Interviewer: The target is the potassium transporter Trk from Bacillales, possibly just one domain of it.

Target sequence: MDKSFAVFGLGRFGGTLVKAFHESGIEVIAVDKDEDKIKAYSDLATYAVRISQIDETTLNDMGVRNVNHAFVSFGDDLQASILTSLLLKDMGVPKVWTKSQNAHHTKVLEKIGVDRVIQPSHDVAKRIAKHIVSDKMIDFIELSDRYSIVEIEATPKIDGLTLQKLNLRVRYGCTIVGIQRGTEFNISPPVDEVIHEGDTLIIIGRNDDIDRFEKEGM

Starting binder: NREDLTEEEVEQSYMDTYEVILEFVIEYFEEKGDLALVARIRAEMAAAGDAEALEKVALKFLKIFANDN

A model of the two together, with the target as the first chain:
Amino acid sequence: MDKSFAVFGLGRFGGTLVKAFHESGIEVIAVDKDEDKIKAYSDLATYAVRISQIDETTLNDMGVRNVNHAFVSFGDDLQASILTSLLLKDMGVPKVWTKSQNAHHTKVLEKIGVDRVIQPSHDVAKRIAKHIVSDKMIDFIELSDRYSIVEIEATPKIDGLTLQKLNLRVRYGCTIVGIQRGTEFNISPPVDEVIHEGDTLIIIGRNDDIDRFEKEGM
Amino acid sequence: NREDLTEEEVEQSYMDTYEVILEFVIEYFEEKGDLALVARIRAEMAAAGDAEALEKVALKFLKIFANDN
Repeated sequence: MDKSFAVFGLGRFGGTLVKAFHESGIEVIAVDKDEDKIKAYSDLATYAVRISQIDETTLNDMGVRNVNHAFVSFGDDLQASILTSLLLKDMGVPKVWTKSQNAHHTKVLEKIGVDRVIQPSHDVAKRIAKHIVSDKMIDFIELSDRYSIVEIEATPKIDGLTLQKLNLRVRYGCTIVGIQRGTEFNISPPVDEVIHEGDTLIIIGRNDDIDRFEKEGM
Repeated sequence: NREDLTEEEVEQSYMDTYEVILEFVIEYFEEKGDLALVARIRAEMAAAGDAEALEKVALKFLKIFANDN
């Protein structure tokens, strides 16, 4: 079942995950060394398991081979973080996401091959830096080194055009995936949809193509 | 430690967690090729201005994930 989870470490991060999974009807095994934390989450998790030692036998007995996703967040216990992450990958858990404490911890987790290293993020700094890079781009989501999803505010130049007339795919190689107008989000709008100045266009394409559209077509 | 955290630091900690939840859901739907839904998730995530708003977005899309076949 591709929607089963294990959460290791029930601090603020792990506990919030367990609560969110419970509220969404998602099965989760919650794991911690601290009996008080196990008691706190025993009614929220599908199984809440206290452990004192992390080894392959213990992890296997709690059924982690059967989960598709594991989140590891042991705070400042780097050895527990690294050992758990390694064992989960060796046991064949398809997706292991581990929270990193620092740059050195990150490098070790990357060498182990966890599927995602969770690093502290600074949402405000990222938004400010992106805004400085482009006046027209509201938001930017990198899909790969060469492809992105971007939000671009419609300018007066394209106000009143239909998507058919704009013709993004043929002229720029980009695909429009949605239009946000106020609080409404129109996924896969029809070709006769009319663009209004101030609309947020959600576009997917190659980075070079998106840049060309922003500069030449907006 | 916890006694020294400001209200802003506590709020950012929760926002970071909800962002991880949303990144997980985004990765799931990216792998399924539903790029329109990914774009919608990103748009609502960006529009959320505080931890309460971001929590609502995270739970909304986590429920959509939970019900996906």

All structures and effects here are predictions, not measurements.

What happens with Glu23→Gln in the binder's first helix and Phe65→Ser in its third?

Designer: Predicted binding is much weaker. Binder Glu23 forms a salt bridge with target Arg116, while Phe65 rests against target Lys3, Phe5 and Ile26. The candidate has no reliable bound position. Losing either the charge or the aromatic ring could be responsible.

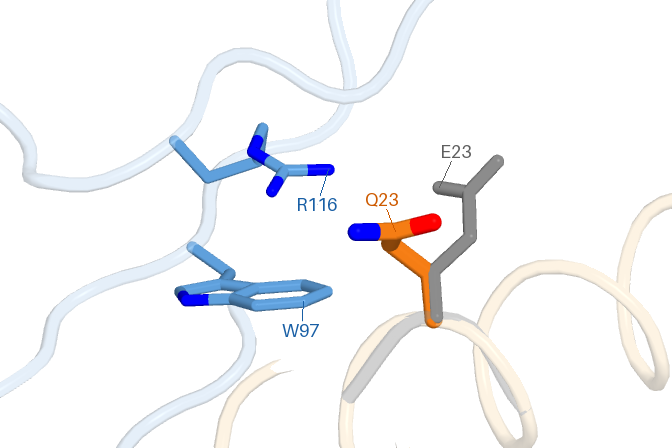
Binder Glu23→Gln, with the old side chain gray, the new one orange, and target Trp97 and Arg116 blue. Throughout, dashed lines are the polar contacts of just the one model drawn; the discussion ignores those that don't recur across predictions.

Interviewer: What about Arg2→Glu in a loop, with Glu19→Asn in the first helix?

Designer: The pair is computed to be favorable and becomes the baseline. Position 2 has no lasting target contact either way, and Asn19 gives up the glutamate's hydrogen bond to target Ser121. The binder shifts: its Asp16 trades a hydrogen bond to Ser121 for packing against target Pro120, and its Glu23 loses the Arg116 salt bridge. These contacts don't explain the gain, and neither mutation can take sole credit.

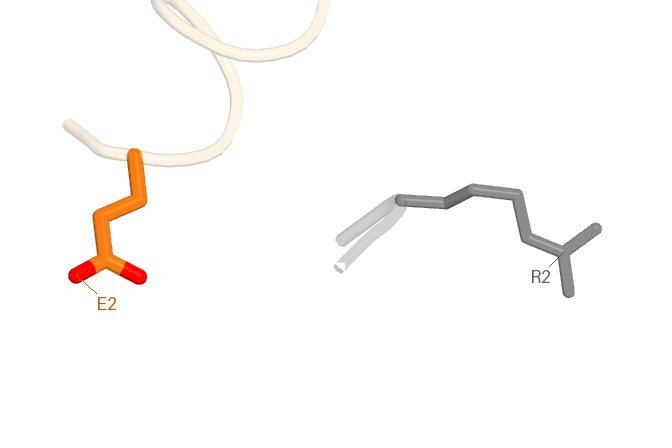
Binder Arg2→Glu, with no target residue near enough to draw.

Interviewer: And Leu59→Lys with Leu62→Val, both in the third helix?

Designer: They are predicted to destabilize the complex severely. Leu59 normally lies against target Ala20 and Glu23, and Leu62 against target Ala20, Phe21, Ser24 and Ile26. No dependable docking remains, plausibly because adding a charge and shortening a side chain together spoil a largely nonpolar patch.

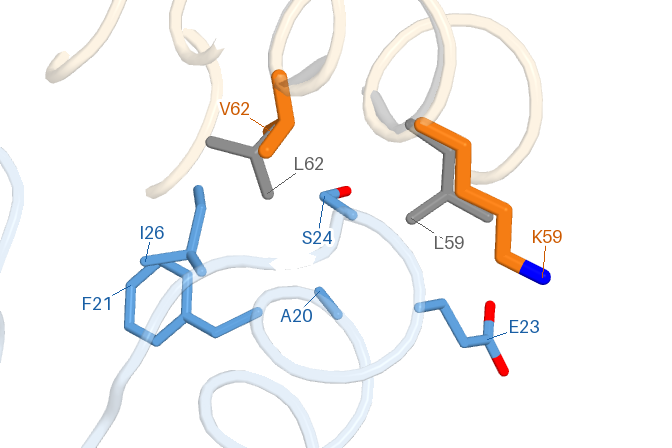
Binder Leu59→Lys and Leu62→Val beside target Ala20, Phe21, Glu23, Ser24 and Ile26.

Interviewer: How does Lys63→Tyr fare in that helix?

Designer: It is expected to reduce affinity sharply. The lysine touches target Ser24, whereas the tyrosine candidate cannot be placed with confidence. A rigid ring may fit poorly where a flexible chain lies, though that contact hardly explains so large a loss.

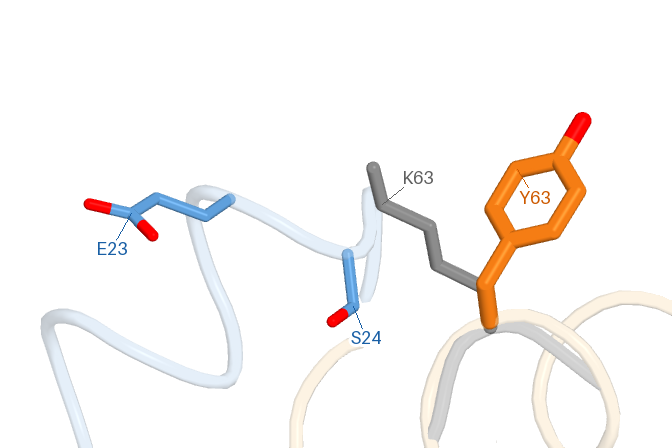
Binder Lys63→Tyr near target Glu23 and Ser24.

Interviewer: What does Glu31→Arg do in the first helix?

Designer: This is computed to be highly unfavorable. Glu31 pairs with target Lys95, and with arginine the binder finds no convincing position. The likely reason is that reversing the charge turns attraction into repulsion.

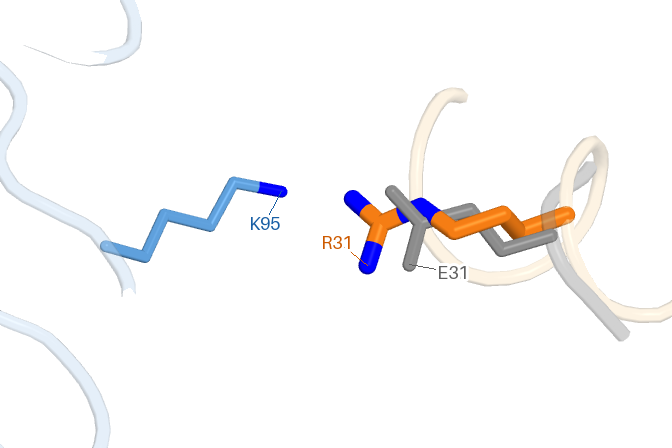
Binder Glu31→Arg beside target Lys95.

Interviewer: Suppose the binder takes Glu23→Met and Glu55→Phe together?

Designer: Predicted binding is far weaker. In the baseline, binder Glu23 only grazes target Trp97 and Arg116, and Glu55, in the third helix, has no consistent partner. Two charged side chains become hydrophobic and the docking becomes uncertain, but such sparse contacts don't reveal why.

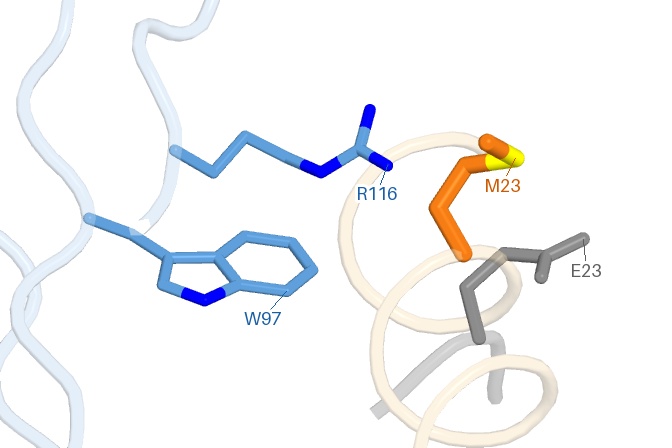
Binder Glu23→Met with target Trp97 and Arg116.

Interviewer: And Tyr18→Ser, in the first helix?

Designer: That is predicted to be very harmful. Tyr18 leans on target Thr16, and the serine candidate lacks a trustworthy bound arrangement. Serine is probably too small to replace the packing surface of the ring.

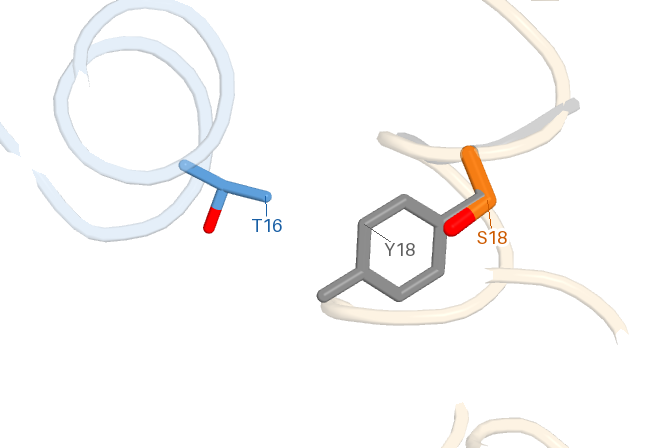
Binder Tyr18→Ser next to target Thr16.

Interviewer: What comes of Phe24→Leu, further along that helix?

Designer: It is expected to enhance affinity, and it joins the baseline. Phenylalanine contacts target Phe5, His69, Phe71 and Trp97. Leucine exchanges Phe71 for target Phe21 and keeps the rest. As the binder shifts, its Val20 reaches Phe71, its Glu23 meets Trp97, and its Phe65 gains a backbone hydrogen bond to target Lys3. A smaller hydrophobic side chain may let the helix settle better against this aromatic surface.

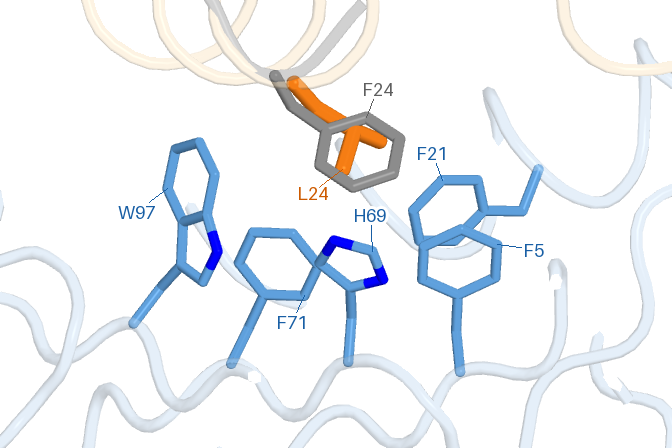
Binder Phe24→Leu among target Phe5, Phe21, His69, Phe71 and Trp97.

Interviewer: How does Leu62→Met compare with that baseline?

Designer: Predicted binding is weaker. Methionine still touches target Phe21, Ser24 and Ile26 but loses Ala20. Both side chains are hydrophobic, so leucine's branched shape seems to fill this spot better.

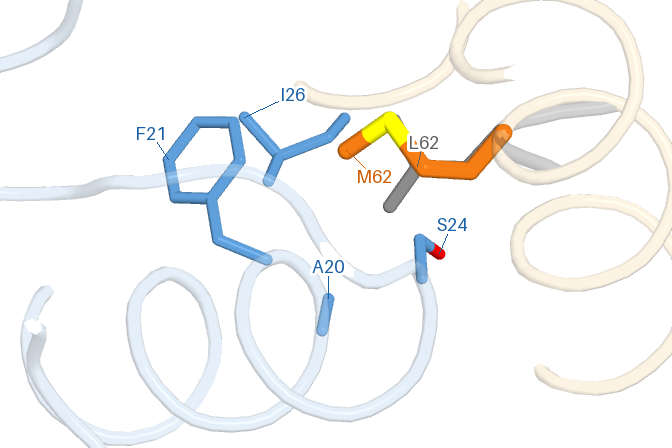
Binder Leu62→Met with target Ala20, Phe21, Ser24 and Ile26.

Interviewer: And nearby, Leu59→Ile?

Designer: It is predicted to be harmless but brings no gain, so leucine stays. Isoleucine keeps target Ala20 and adds target Glu23. Meanwhile, binder Glu55 approaches that like-charged glutamate, and binder Leu24 loses target Phe21. These small changes may cancel out.

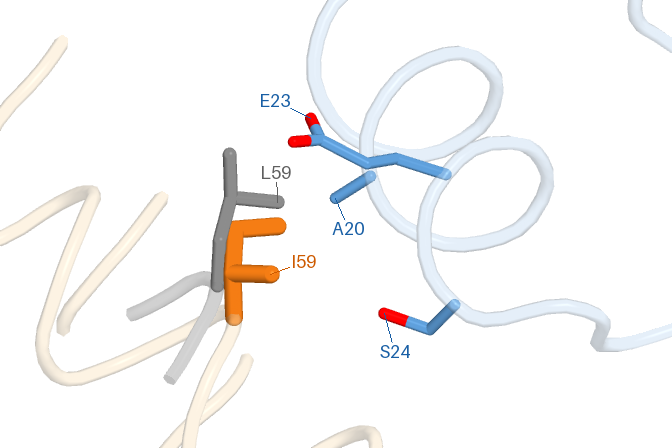
Binder Leu59→Ile near target Ala20, Glu23 and Ser24.

Interviewer: What about Leu5→Lys, in the binder's opening loop?

Designer: The mutation is computed to be unfavorable. Either residue merely brushes target Arg12. Binder Glu2 gains a hydrogen bond to that arginine's backbone, while binder Lys63 loses target Ser24. A positive charge near Arg12 may be unwelcome, but the contacts leave the cause uncertain.

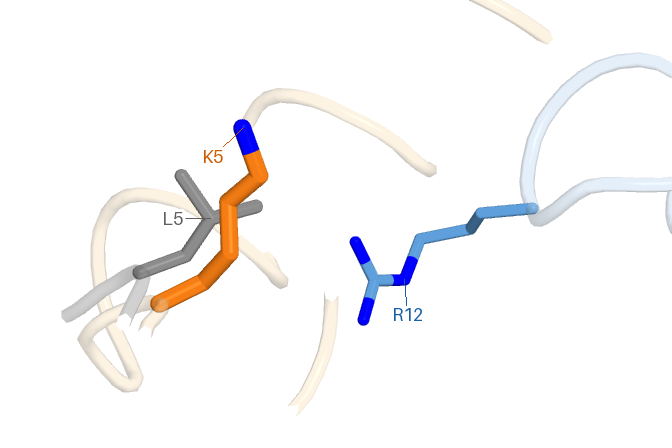
Binder Leu5→Lys beside target Arg12.

Interviewer: What does Leu62→Val do by itself?

Designer: It is expected to reduce affinity greatly. Valine retains target Ser24 but loses Ala20, Phe21 and Ile26, apparently being too short to reach them. A hydrogen bond from binder Glu2 to the target's Arg12 backbone does not compensate. This mutation could account for the earlier loss alongside Leu59→Lys, whose own effect remains unknown.

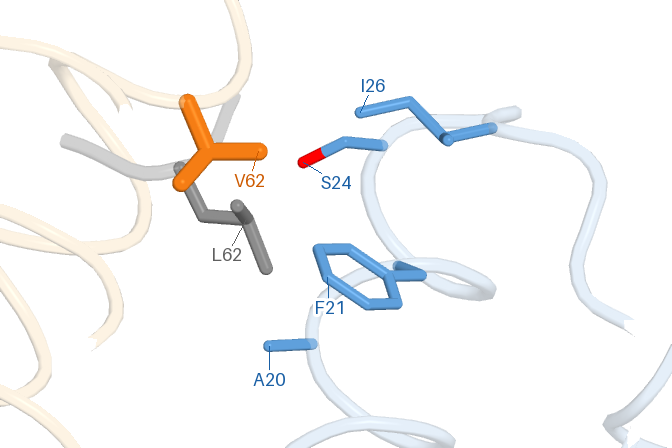
Binder Leu62→Val with target Ala20, Phe21, Ser24 and Ile26.

Interviewer: And Val20→Trp, in the first helix?

Designer: Tryptophan is predicted to destabilize the complex badly. Valine sits among target Phe13, Phe71, Trp97 and Ile118. The larger residue loses Phe71 and adds target Arg116 and Pro120. Binder Glu2, Gln12 and Ala43 also gain contacts, so touching more of the target is no guarantee of improvement. The ring is probably too bulky for the space valine occupies.

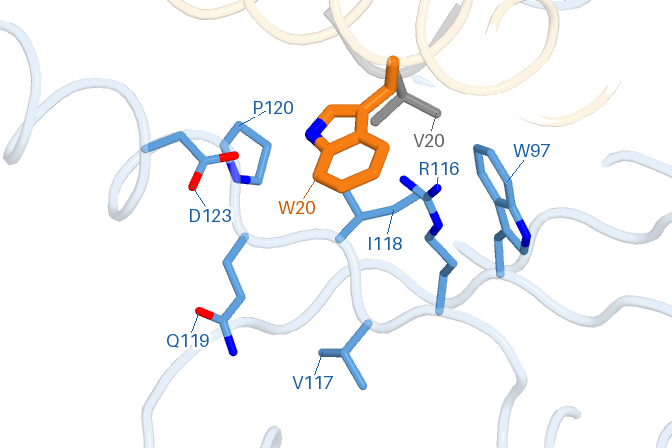
Binder Val20→Trp with target residues including Trp97, Arg116, Ile118 and Pro120.

Interviewer: How does Ser13→Asp fare, earlier in that helix?

Designer: Predicted binding is much stronger, and this candidate becomes the baseline. Serine scarcely reaches target Arg12, whereas aspartate forms a salt bridge with it and a hydrogen bond to target His122. Binder Glu9 also gains a salt bridge to target Lys126, although binder Glu23 loses its packing against Trp97. A negative charge appears well matched to this basic part of the target.

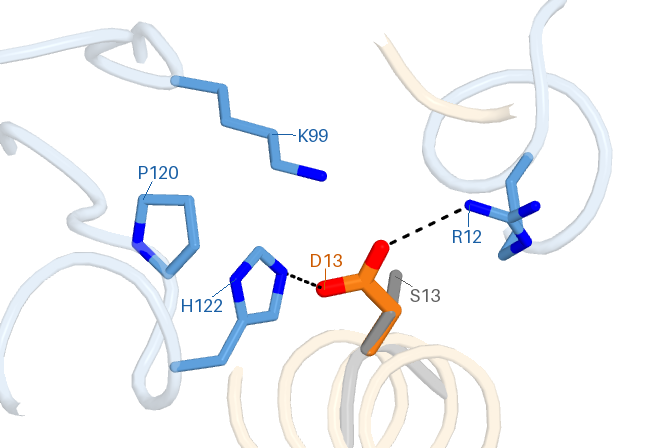
Binder Ser13→Asp among target Arg12, Lys99, Pro120 and His122.

Interviewer: What happens with Leu24→Tyr?

Designer: It is computed to be strongly unfavorable. Tyrosine keeps target Phe5, His69 and Trp97, even adding a hydrogen bond to His69. However, binder Val20 loses target Phe71, Gln12 loses target Ser121, and Glu9 loses its salt bridge, while Glu55 nears the target's Glu23. Since leucine also outperforms phenylalanine, an aromatic ring here may keep the helix from seating well.

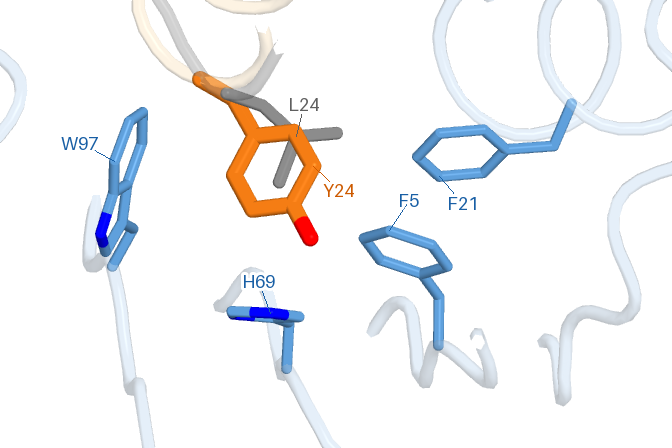
Binder Leu24→Tyr with target Phe5, Phe21, His69 and Trp97.

Interviewer: And the binder's Glu23→Met on its own?

Designer: Predicted binding is essentially unchanged, so the baseline keeps glutamate. Methionine lies against target Trp97, where glutamate only skims Trp97 and Arg116, but binder Glu9 loses its bridge to target Lys126. This casts suspicion on Glu55→Phe in the earlier pair, though the baseline has changed since then.

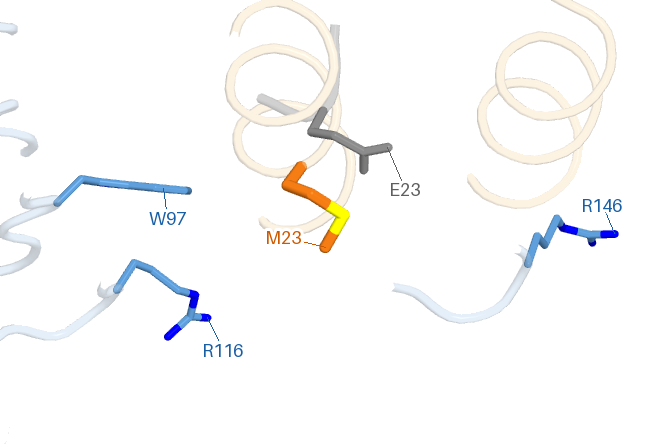
Binder Glu23→Met near target Trp97, Arg116 and Arg146.

Interviewer: Which candidate is best overall?

Designer: The one carrying Arg2→Glu, Ser13→Asp, Glu19→Asn and Phe24→Leu. Its predicted binding is much stronger than the starting binder's, and its interface is modelled with confidence.

Its sequence: NEEDLTEEEVEQDYMDTYNVILELVIEYFEEKGDLALVARIRAEMAAAGDAEALEKVALKFLKIFANDN

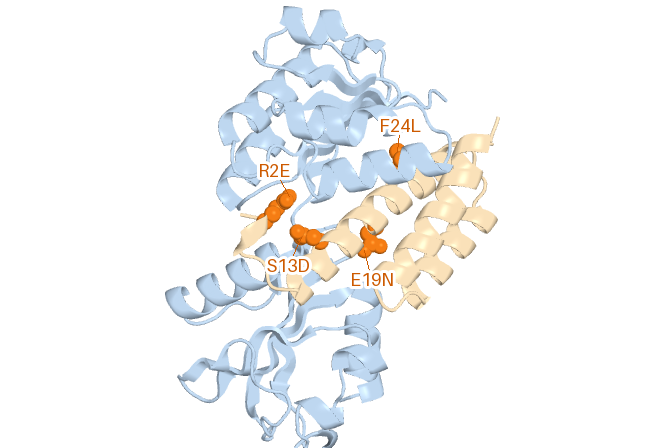
The whole final complex, with the target pale blue, the binder pale orange, and side chains that differ from the start as orange spheres.

Interviewer: So what does this target want from a binder?

Designer: The predictions favor a compact hydrophobic center flanked by complementary charges. In the binder's first helix, Val20 and Leu24 fit the aromatic surface around target Trp97, while Thr17, Tyr18 and Ile21 cover the area around target Thr16 and Leu17. Acidic residues serve both ends: Asp13 and Glu9 pair with target Arg12 and Lys126, and Glu27 and Glu31 with target Lys95.

In the third helix, they favor leucine's reach and shape at 62, either leucine or isoleucine at 59, and lysine over tyrosine at 63. Phe65 covers target Lys3, Phe5 and Ile26, though its individual contribution is unresolved.

They argue against aromatic bulk at binder positions 20 and 24, shrinking the side chains at 18 or 62, and positive charge at 5 or 31.